Interviewer: The target is a KTSC domain-containing protein from an unclassified Mesorhizobium, and the starting design is a minibinder of 74 residues.

Target sequence: MPSTSIRKMEYDLDRRTLSVWFVASGKRYEFEGVPPETFAAFRAAFAKGRYFNDHIRNNFRYRLVASDSDPG

Starting design: DLMTKKEAFRKFSSFLDRFEKNGGTKESFETFVSDVKNLAREIDQNGDVSDSDKLILDSMFVDVWDDFFEKNPQ

Computed backbone of the complex, before any changes:
Amino acid sequence: MPSTSIRKMEYDLDRRTLSVWFVASGKRYEFEGVPPETFAAFRAAFAKGRYFNDHIRNNFRYRLVASDSDPG
Amino acid sequence: DLMTKKEAFRKFSSFLDRFEKNGGTKESFETFVSDVKNLAREIDQNGDVSDSDKLILDSMFVDVWDDFFEKNPQ
Repeated sequence: MPSTSIRKMEYDLDRRTLSVWFVASGKRYEFEGVPPETFAAFRAAFAKGRYFNDHIRNNFRYRLVASDSDPG
Repeated sequence: DLMTKKEAFRKFSSFLDRFEKNGGTKESFETFVSDVKNLAREIDQNGDVSDSDKLILDSMFVDVWDDFFEKNPQ
């Protein structure tokens, strides 16, 4: 059963950049230097939120992407 | 004035406590989700909360969500 607490994820292979959108805040965070194999594991994870917390949150530089029109 | 990180985390904790004390039901979970979304909006509008603390709050919500759906699979 997939997690719905992460609304969306996108990965840019050329930039090695992972974007994650969270259901609660509606915010997008952009993580830098994420290896393709890490994204593949994240996408494949059964509990995506747990994977994020264990393997991504504290392991990569990131920024909060500002949005003027984030209606949800 | 501005909501501090200490206040933001305290509010999240109080919402989680209320959810658990209300029996952890689907209906109380929906209220919890609404409360956390309102908190996130308040932080955006009137918070002195770092980007890293905002991410921590989102990650805490993710943990609660995963736990709830593990106990209530579709």

How does the binder sit?

Designer: Mostly on its third helix. Binder L55 nestles among target F22, Y29, F31, F52, R57 and Y62, binder D58 hydrogen bonds to target S25, and binder V62 lies against target S5, F22 and G49. The second helix runs beside target V23, A24, S25 and K27. All structures and outcomes here are computed, and none is confirmed by experiment.

Interviewer: With that design as the baseline, the first mutant has D to N at position 58, S to E at 59, F to Q at 61 and Q to E at 74. What happens?

Designer: Besides bonding to target S25, D58 rests on target F22. S59 has a backbone hydrogen bond with target N53, F61 covers target A24, and Q74 grazes target M1. The mutant is predicted to bind far more weakly and is dropped. It has no reliable placement on the target, and the loss can't be assigned to any one mutation.

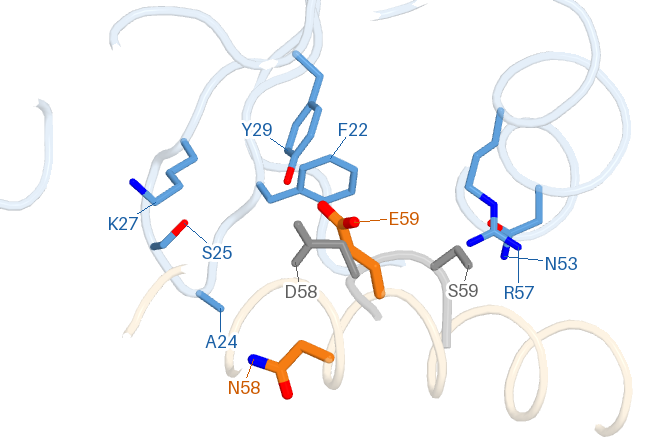
S to E at position 59 and D to N at 58, with old side chains gray, new ones orange, and target residues including F22, S25 and N53 blue. These views use one predicted model apiece and draw its polar contacts as dashes; the description keeps to bonds found in a majority of the models.

Interviewer: What about S to I at position 52?

Designer: S52, on the third helix, only brushes target Y62. The mutation is computed to be highly unfavorable, so serine stays. No dependable pose emerges. A bulky, branched side chain may not fit there, but so faint a contact doesn't explain so large a loss.

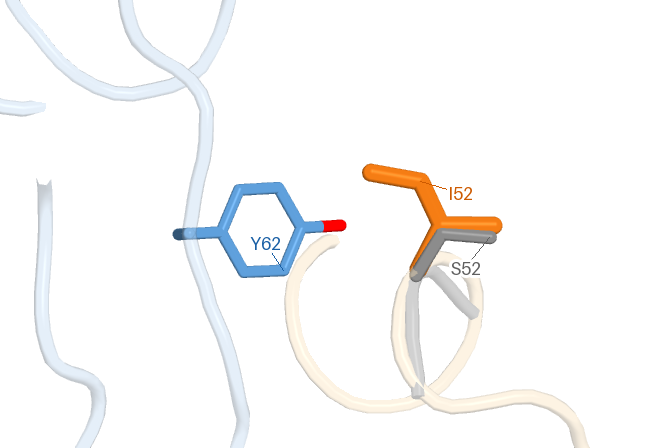
S to I at position 52, overlaid on the earlier design's pose, beside target Y62.

Interviewer: And I to V at position 56?

Designer: I56 is just within reach of target R57. The modelled interaction is essentially unchanged, and the baseline stands. Valine skims R57 in the same way, which suggests that isoleucine's extra carbon contributes little.

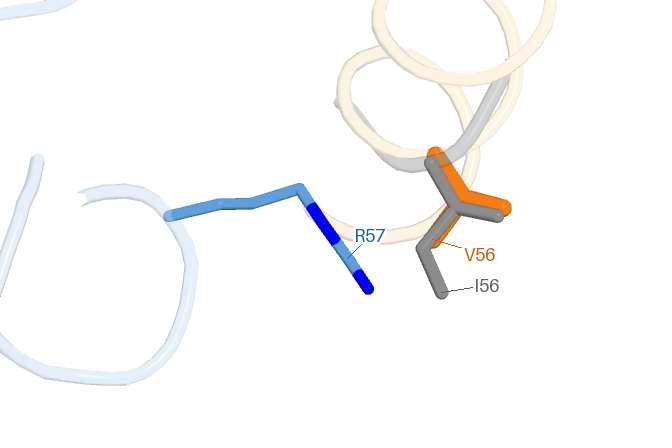
I to V at position 56, beside target R57.

Interviewer: How does D to Y at position 58 fare?

Designer: The aspartate sits on target F22 and hydrogen bonds to both the backbone and side chain of target S25. Tyrosine is predicted to destabilize the complex greatly and isn't kept. It lies against target F22, A24 and S25, and the second helix gains contacts with target M1 and A24, but the bonds to S25 vanish. Extra packing apparently can't replace a small carboxylate's hold on that loop.

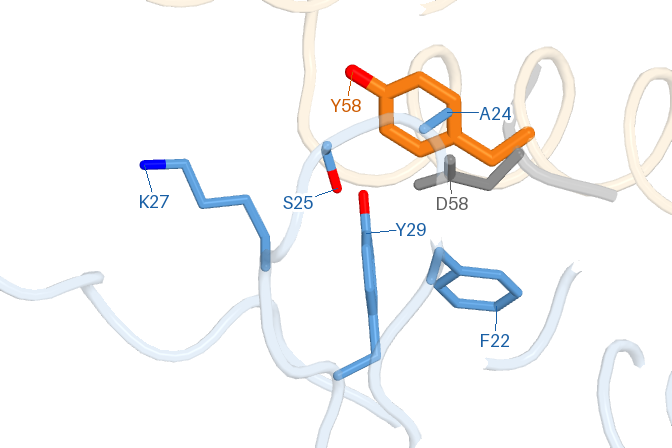
D to Y at position 58, with target F22, A24, S25, K27 and Y29.

Interviewer: What does A to F at position 40 do?

Designer: A40, on the second helix, touches target S25. With phenylalanine the modelled interaction gets stronger, and this mutant becomes the baseline. The ring spans target A24 as well as S25, probably covering loop surface that a methyl group leaves exposed.

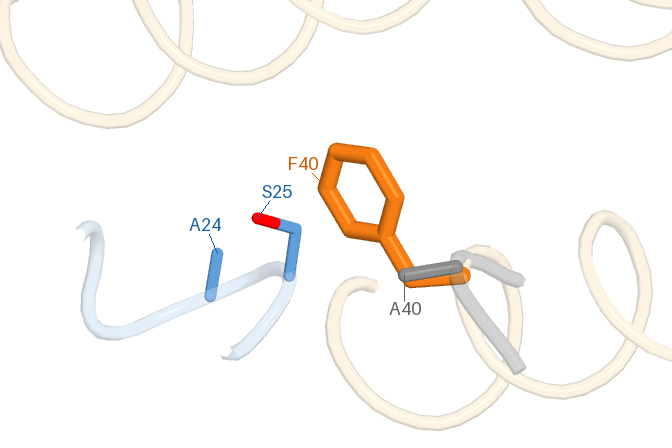
A to F at position 40, with target A24 and S25.

Interviewer: On the same helix, what about K to I at position 37?

Designer: K37 leans on target V23 and A24. The mutant is predicted to bind about as well as the baseline, so it isn't carried forward. Isoleucine keeps only the A24 contact, and binder W65 loses a hydrogen bond to the backbone of target S3. Neither lost contact seems decisive.

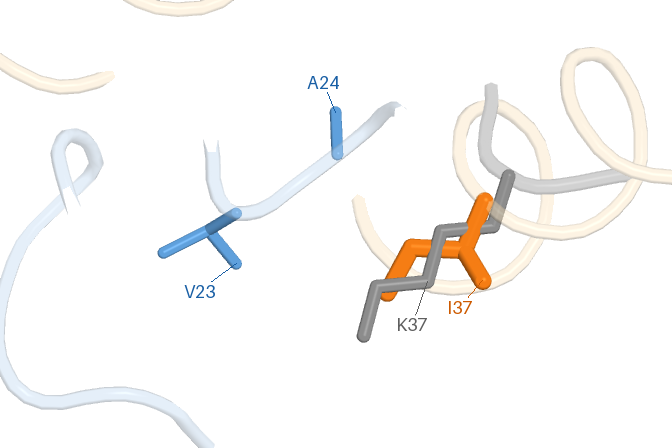
K to I at position 37, with target V23 and A24.

Interviewer: Take D to R at position 44, I to M at 56, D to V at 58 and F to W at 61 together. What is predicted?

Designer: D44 forms a salt bridge with target K27, I56 grazes target R57, D58 engages target F22 and S25, and F61 rests on target S5 and A24. The modelled interaction gets much weaker, and the baseline stays. There is no trustworthy pose to inspect. Arginine could repel K27, and valine can't make aspartate's side-chain hydrogen bonds, but the effects aren't separable.

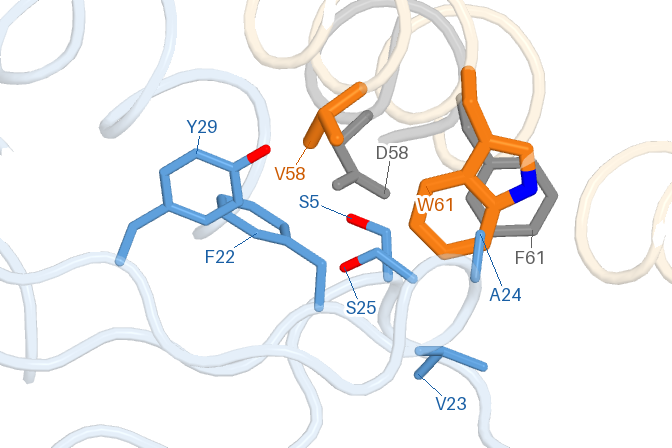
D to V at position 58 and F to W at 61, with target residues including S5, F22, A24 and S25.

Interviewer: What about F to R at position 40, S to V at 59, D to N at 63 and E to R at 70?

Designer: F40 covers target A24 and S25, S59 and D63 hydrogen bond with target N53, and E70 has no lasting partner in this baseline. The set is computed to be strongly unfavorable and is discarded. R40 touches target S25 and bonds to Y29, V59 meets target F22, G49 and F52, N63 bonds to the backbone of target R50, and R70 reaches target F46. Meanwhile, binder D44 loses its salt bridge, and D58 and W65 lose their bonds to the target's backbone. The new contacts may reflect a shifted, poorer fit.

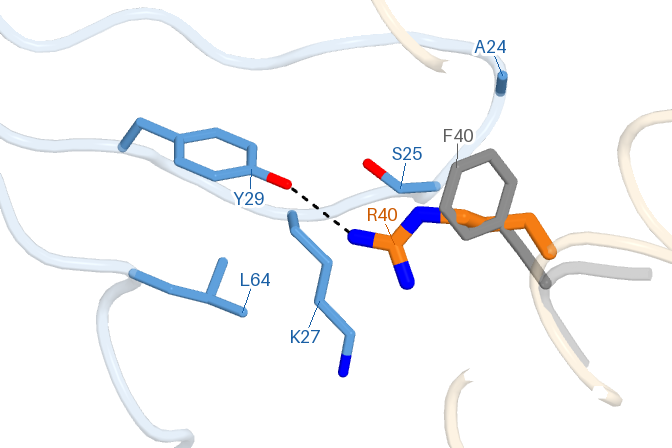
F to R at position 40, with target residues including A24, S25 and Y29.

Interviewer: And V to Q at position 62?

Designer: V62 sits against target S5, F22 and G49. The mutation is computed to be about neutral, so the baseline keeps valine. Glutamine contacts target I6, F22 and G49 and hydrogen bonds to N53. Binder S59 gains hydrogen bonds, while W65 and D66 lose bonds to the target's backbone. The gains may simply offset those losses and the cost of burying an amide.

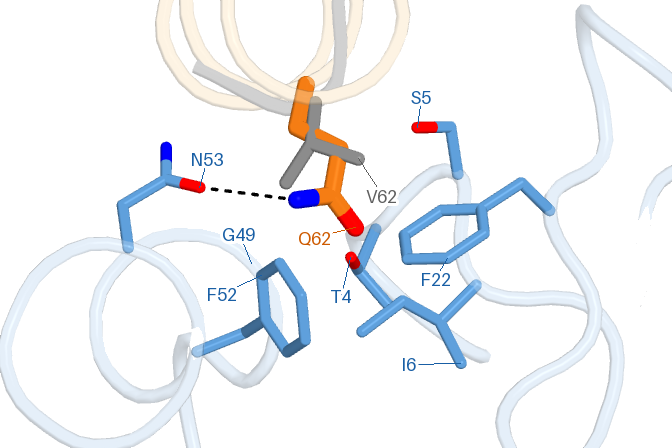
V to Q at position 62, with target residues including I6, F22, G49 and N53.

Interviewer: How about V to L at position 62?

Designer: Starting from the same valine contacts, this mutant is predicted to bind more tightly and becomes the baseline. Leucine retains target S5, F22 and G49 and adds I6 and F52. Binder S59 gains a hydrogen bond to target R57, though W65 loses its bond to target S3. Leucine probably fills this largely hydrophobic hollow better than valine, without glutamine's polar penalty.

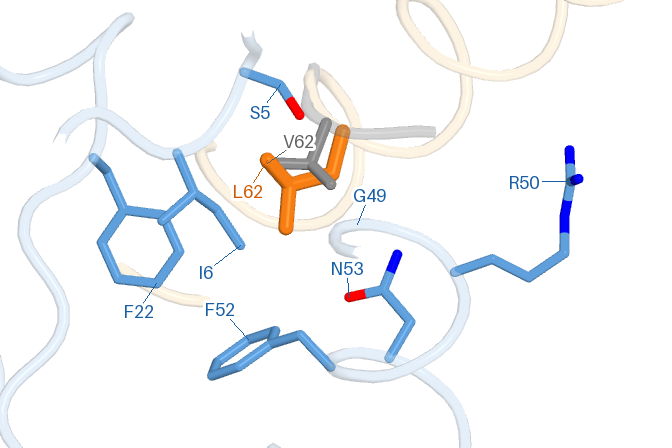
V to L at position 62, with target residues including S5, I6, F22, G49 and F52.

Interviewer: The next mutant has F to L at position 40, K to H at 54, L to F at 55 and E to R at 70. How does it compare?

Designer: F40 lies over target A24 and S25, and K54 brushes target Y29 and L64. L55 occupies the aromatic pocket, with a backbone hydrogen bond to Y29, and E70 here pairs with target R50. The mutant is predicted to bind far worse and is set aside. L40 and F55 keep their predecessors' neighbors, and H54 skims target K27 and Y29. However, binder positions 51 and 55 lose their backbone bonds with Y29, and R70 puts a positive charge near R50. Crowding and repulsion are both plausible, though neither is isolated.

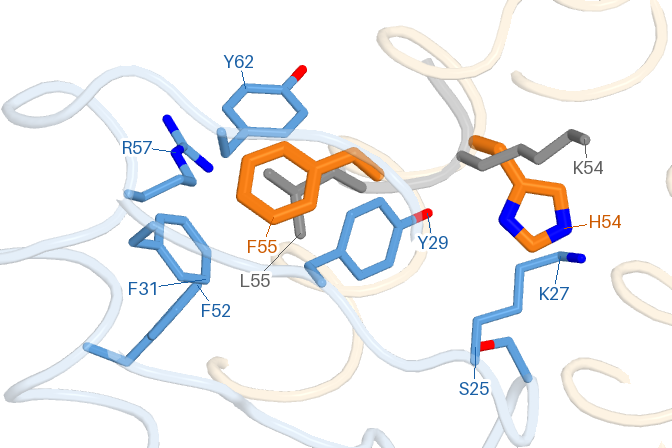
L to F at position 55 and K to H at 54, with target residues including K27, Y29, F31 and F52.

Interviewer: What happens with F to Y at position 40?

Designer: That adds a hydroxyl to the ring covering target A24 and S25. The modelled interaction gets weaker, so phenylalanine remains. Tyrosine touches the same residues, but binder D51 loses its backbone hydrogen bond with target Y29. The hydroxyl may be awkward to accommodate, although the local contacts don't show why.

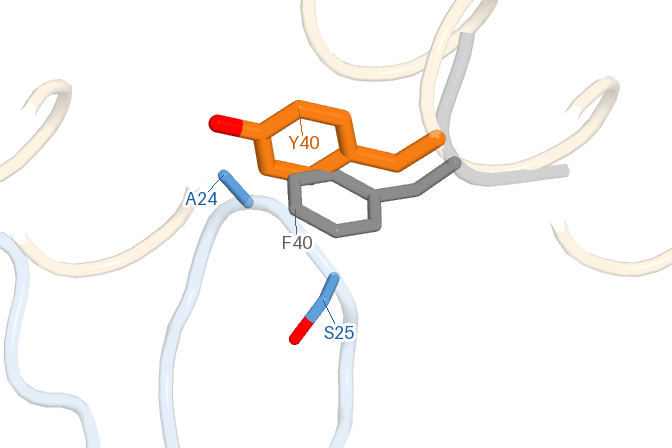
F to Y at position 40, with target A24 and S25.

Interviewer: And I to K at position 56?

Designer: In this baseline, I56 makes no persistent contact with the target. Predicted binding stays about level, and the mutation isn't adopted. Lysine ends up near target R57 despite their like charges, perhaps tolerated because it can remain in water.

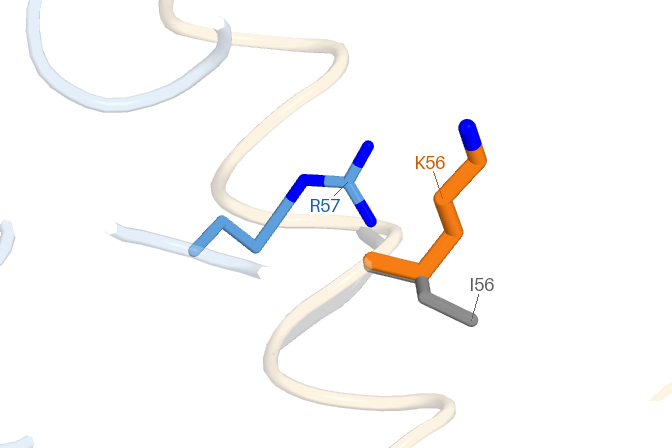
I to K at position 56, beside target R57.

Interviewer: What comes of F to L at position 29, F to T at 61, L to A at 62 and F to Y at 69?

Designer: F29 and F69 touch target M1, F61 covers target S5 and A24, and L62 fills the hollow by target I6, F22 and F52. Together the mutations are predicted to destabilize the complex severely, and none is kept. L29 loses touch with the target, T61 only grazes A24, A62 retains just F22, and Y69 moves to target S3. Binder D58 also trades its bond to the backbone of target S25 for one to Y29. Lost hydrophobic bulk is a likely cause, with each mutation's share unknown.

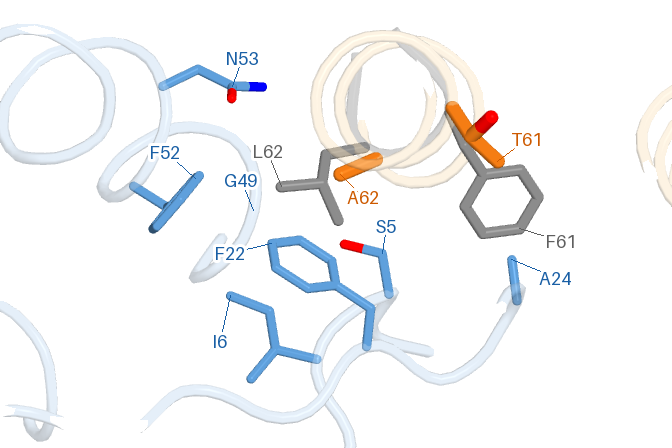
L to A at position 62 and F to T at 61, with target residues including I6, F22, A24 and F52.

Interviewer: What about D to S at position 1, K to I at 37, Q to R at 45 and K to A at 54?

Designer: D1, at the chain's tip, and Q45, on the second helix, have no regular target partners. K37 leans on target V23 and A24, and K54 brushes target Y29 and L64. The combination is predicted to bind better and becomes the baseline. S1 and R45 stay unengaged, I37 skims A24, A54 settles against target K27, and binder W65 gains contact with target P2. Removing a positive charge near K27 might help. The mutation at 37 is neutral alone in an earlier baseline, and no single change can take the credit.

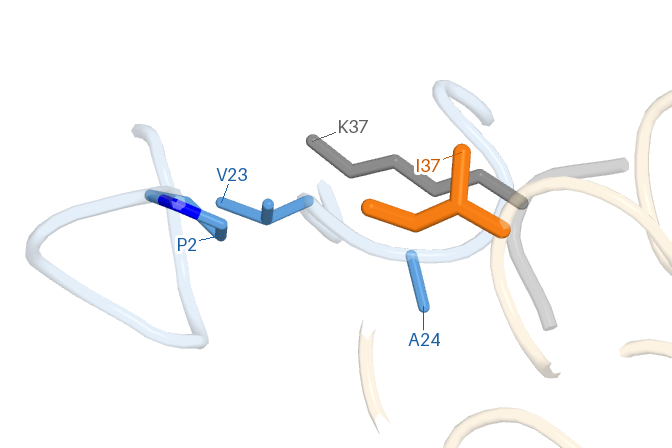
K to I at position 37, with target P2, V23 and A24.

Interviewer: And D to N at position 58, on its own?

Designer: D58 still rests on target F22 and bonds to the backbone and side chain of target S25. The mutant is predicted to bind more weakly, so aspartate stays. Asparagine keeps F22 and the side-chain bond but loses the backbone one. Binder A54 also leaves target K27, while S59 gains a bond to target N53. Since the two side chains are similar in size, the carboxylate's charge and ability to accept hydrogen bonds probably matter.

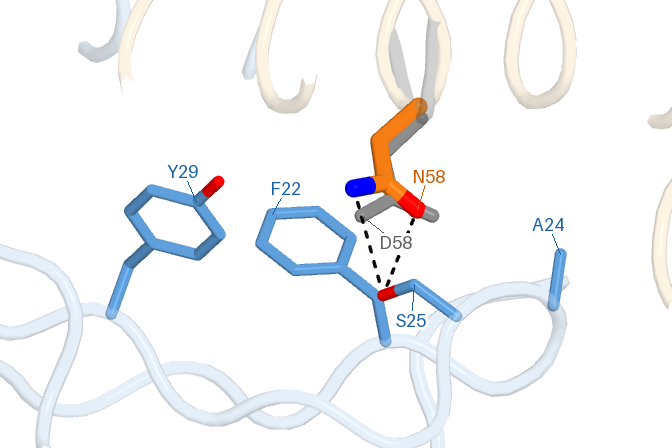
D to N at position 58, with target F22, A24, S25 and Y29.

Interviewer: Which design is best overall?

Designer: The current baseline, which is predicted to bind far more tightly than the start. It carries D to S at position 1, K to I at 37, A to F at 40, Q to R at 45, K to A at 54 and V to L at 62.

Final design: SLMTKKEAFRKFSSFLDRFEKNGGTKESFETFVSDVINLFREIDRNGDVSDSDALILDSMFLDVWDDFFEKNPQ

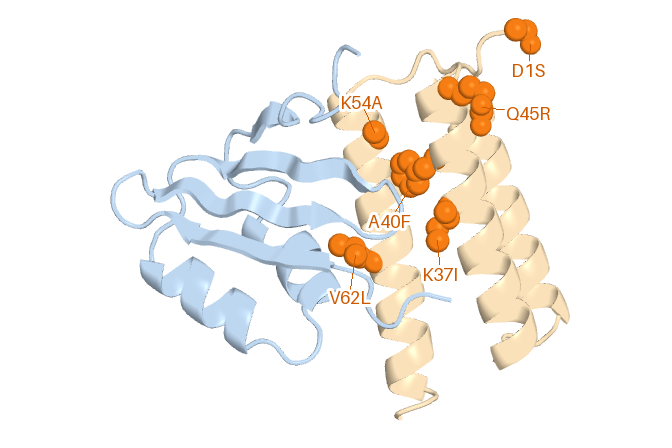
The whole final complex, with the target pale blue, the binder pale orange, and side chains that differ from the start as orange spheres.

Interviewer: So what does this target want from a binder?

Designer: The predictions favor close hydrophobic packing around a precise polar anchor. That means aspartate at binder position 58 to hold target S25, leucine at 62 to reach target I6 and F52, and phenylalanine at 40 over target A24 and S25. Binder L55 in the aromatic pocket, F61 and W65 by target S5, and the acidic D44 and E70 opposite target K27 and R50 also carry the modelled interface, though no single mutant isolates them. Positions 37 and 56 look tolerant.

The predictions disfavor asparagine or tyrosine at 58, tyrosine in place of F40, and isoleucine at 52. Less certainly, because the evidence comes from combined mutations, they argue against shrinking 61 and 62, enlarging 55, or facing target K27 and R50 with arginine.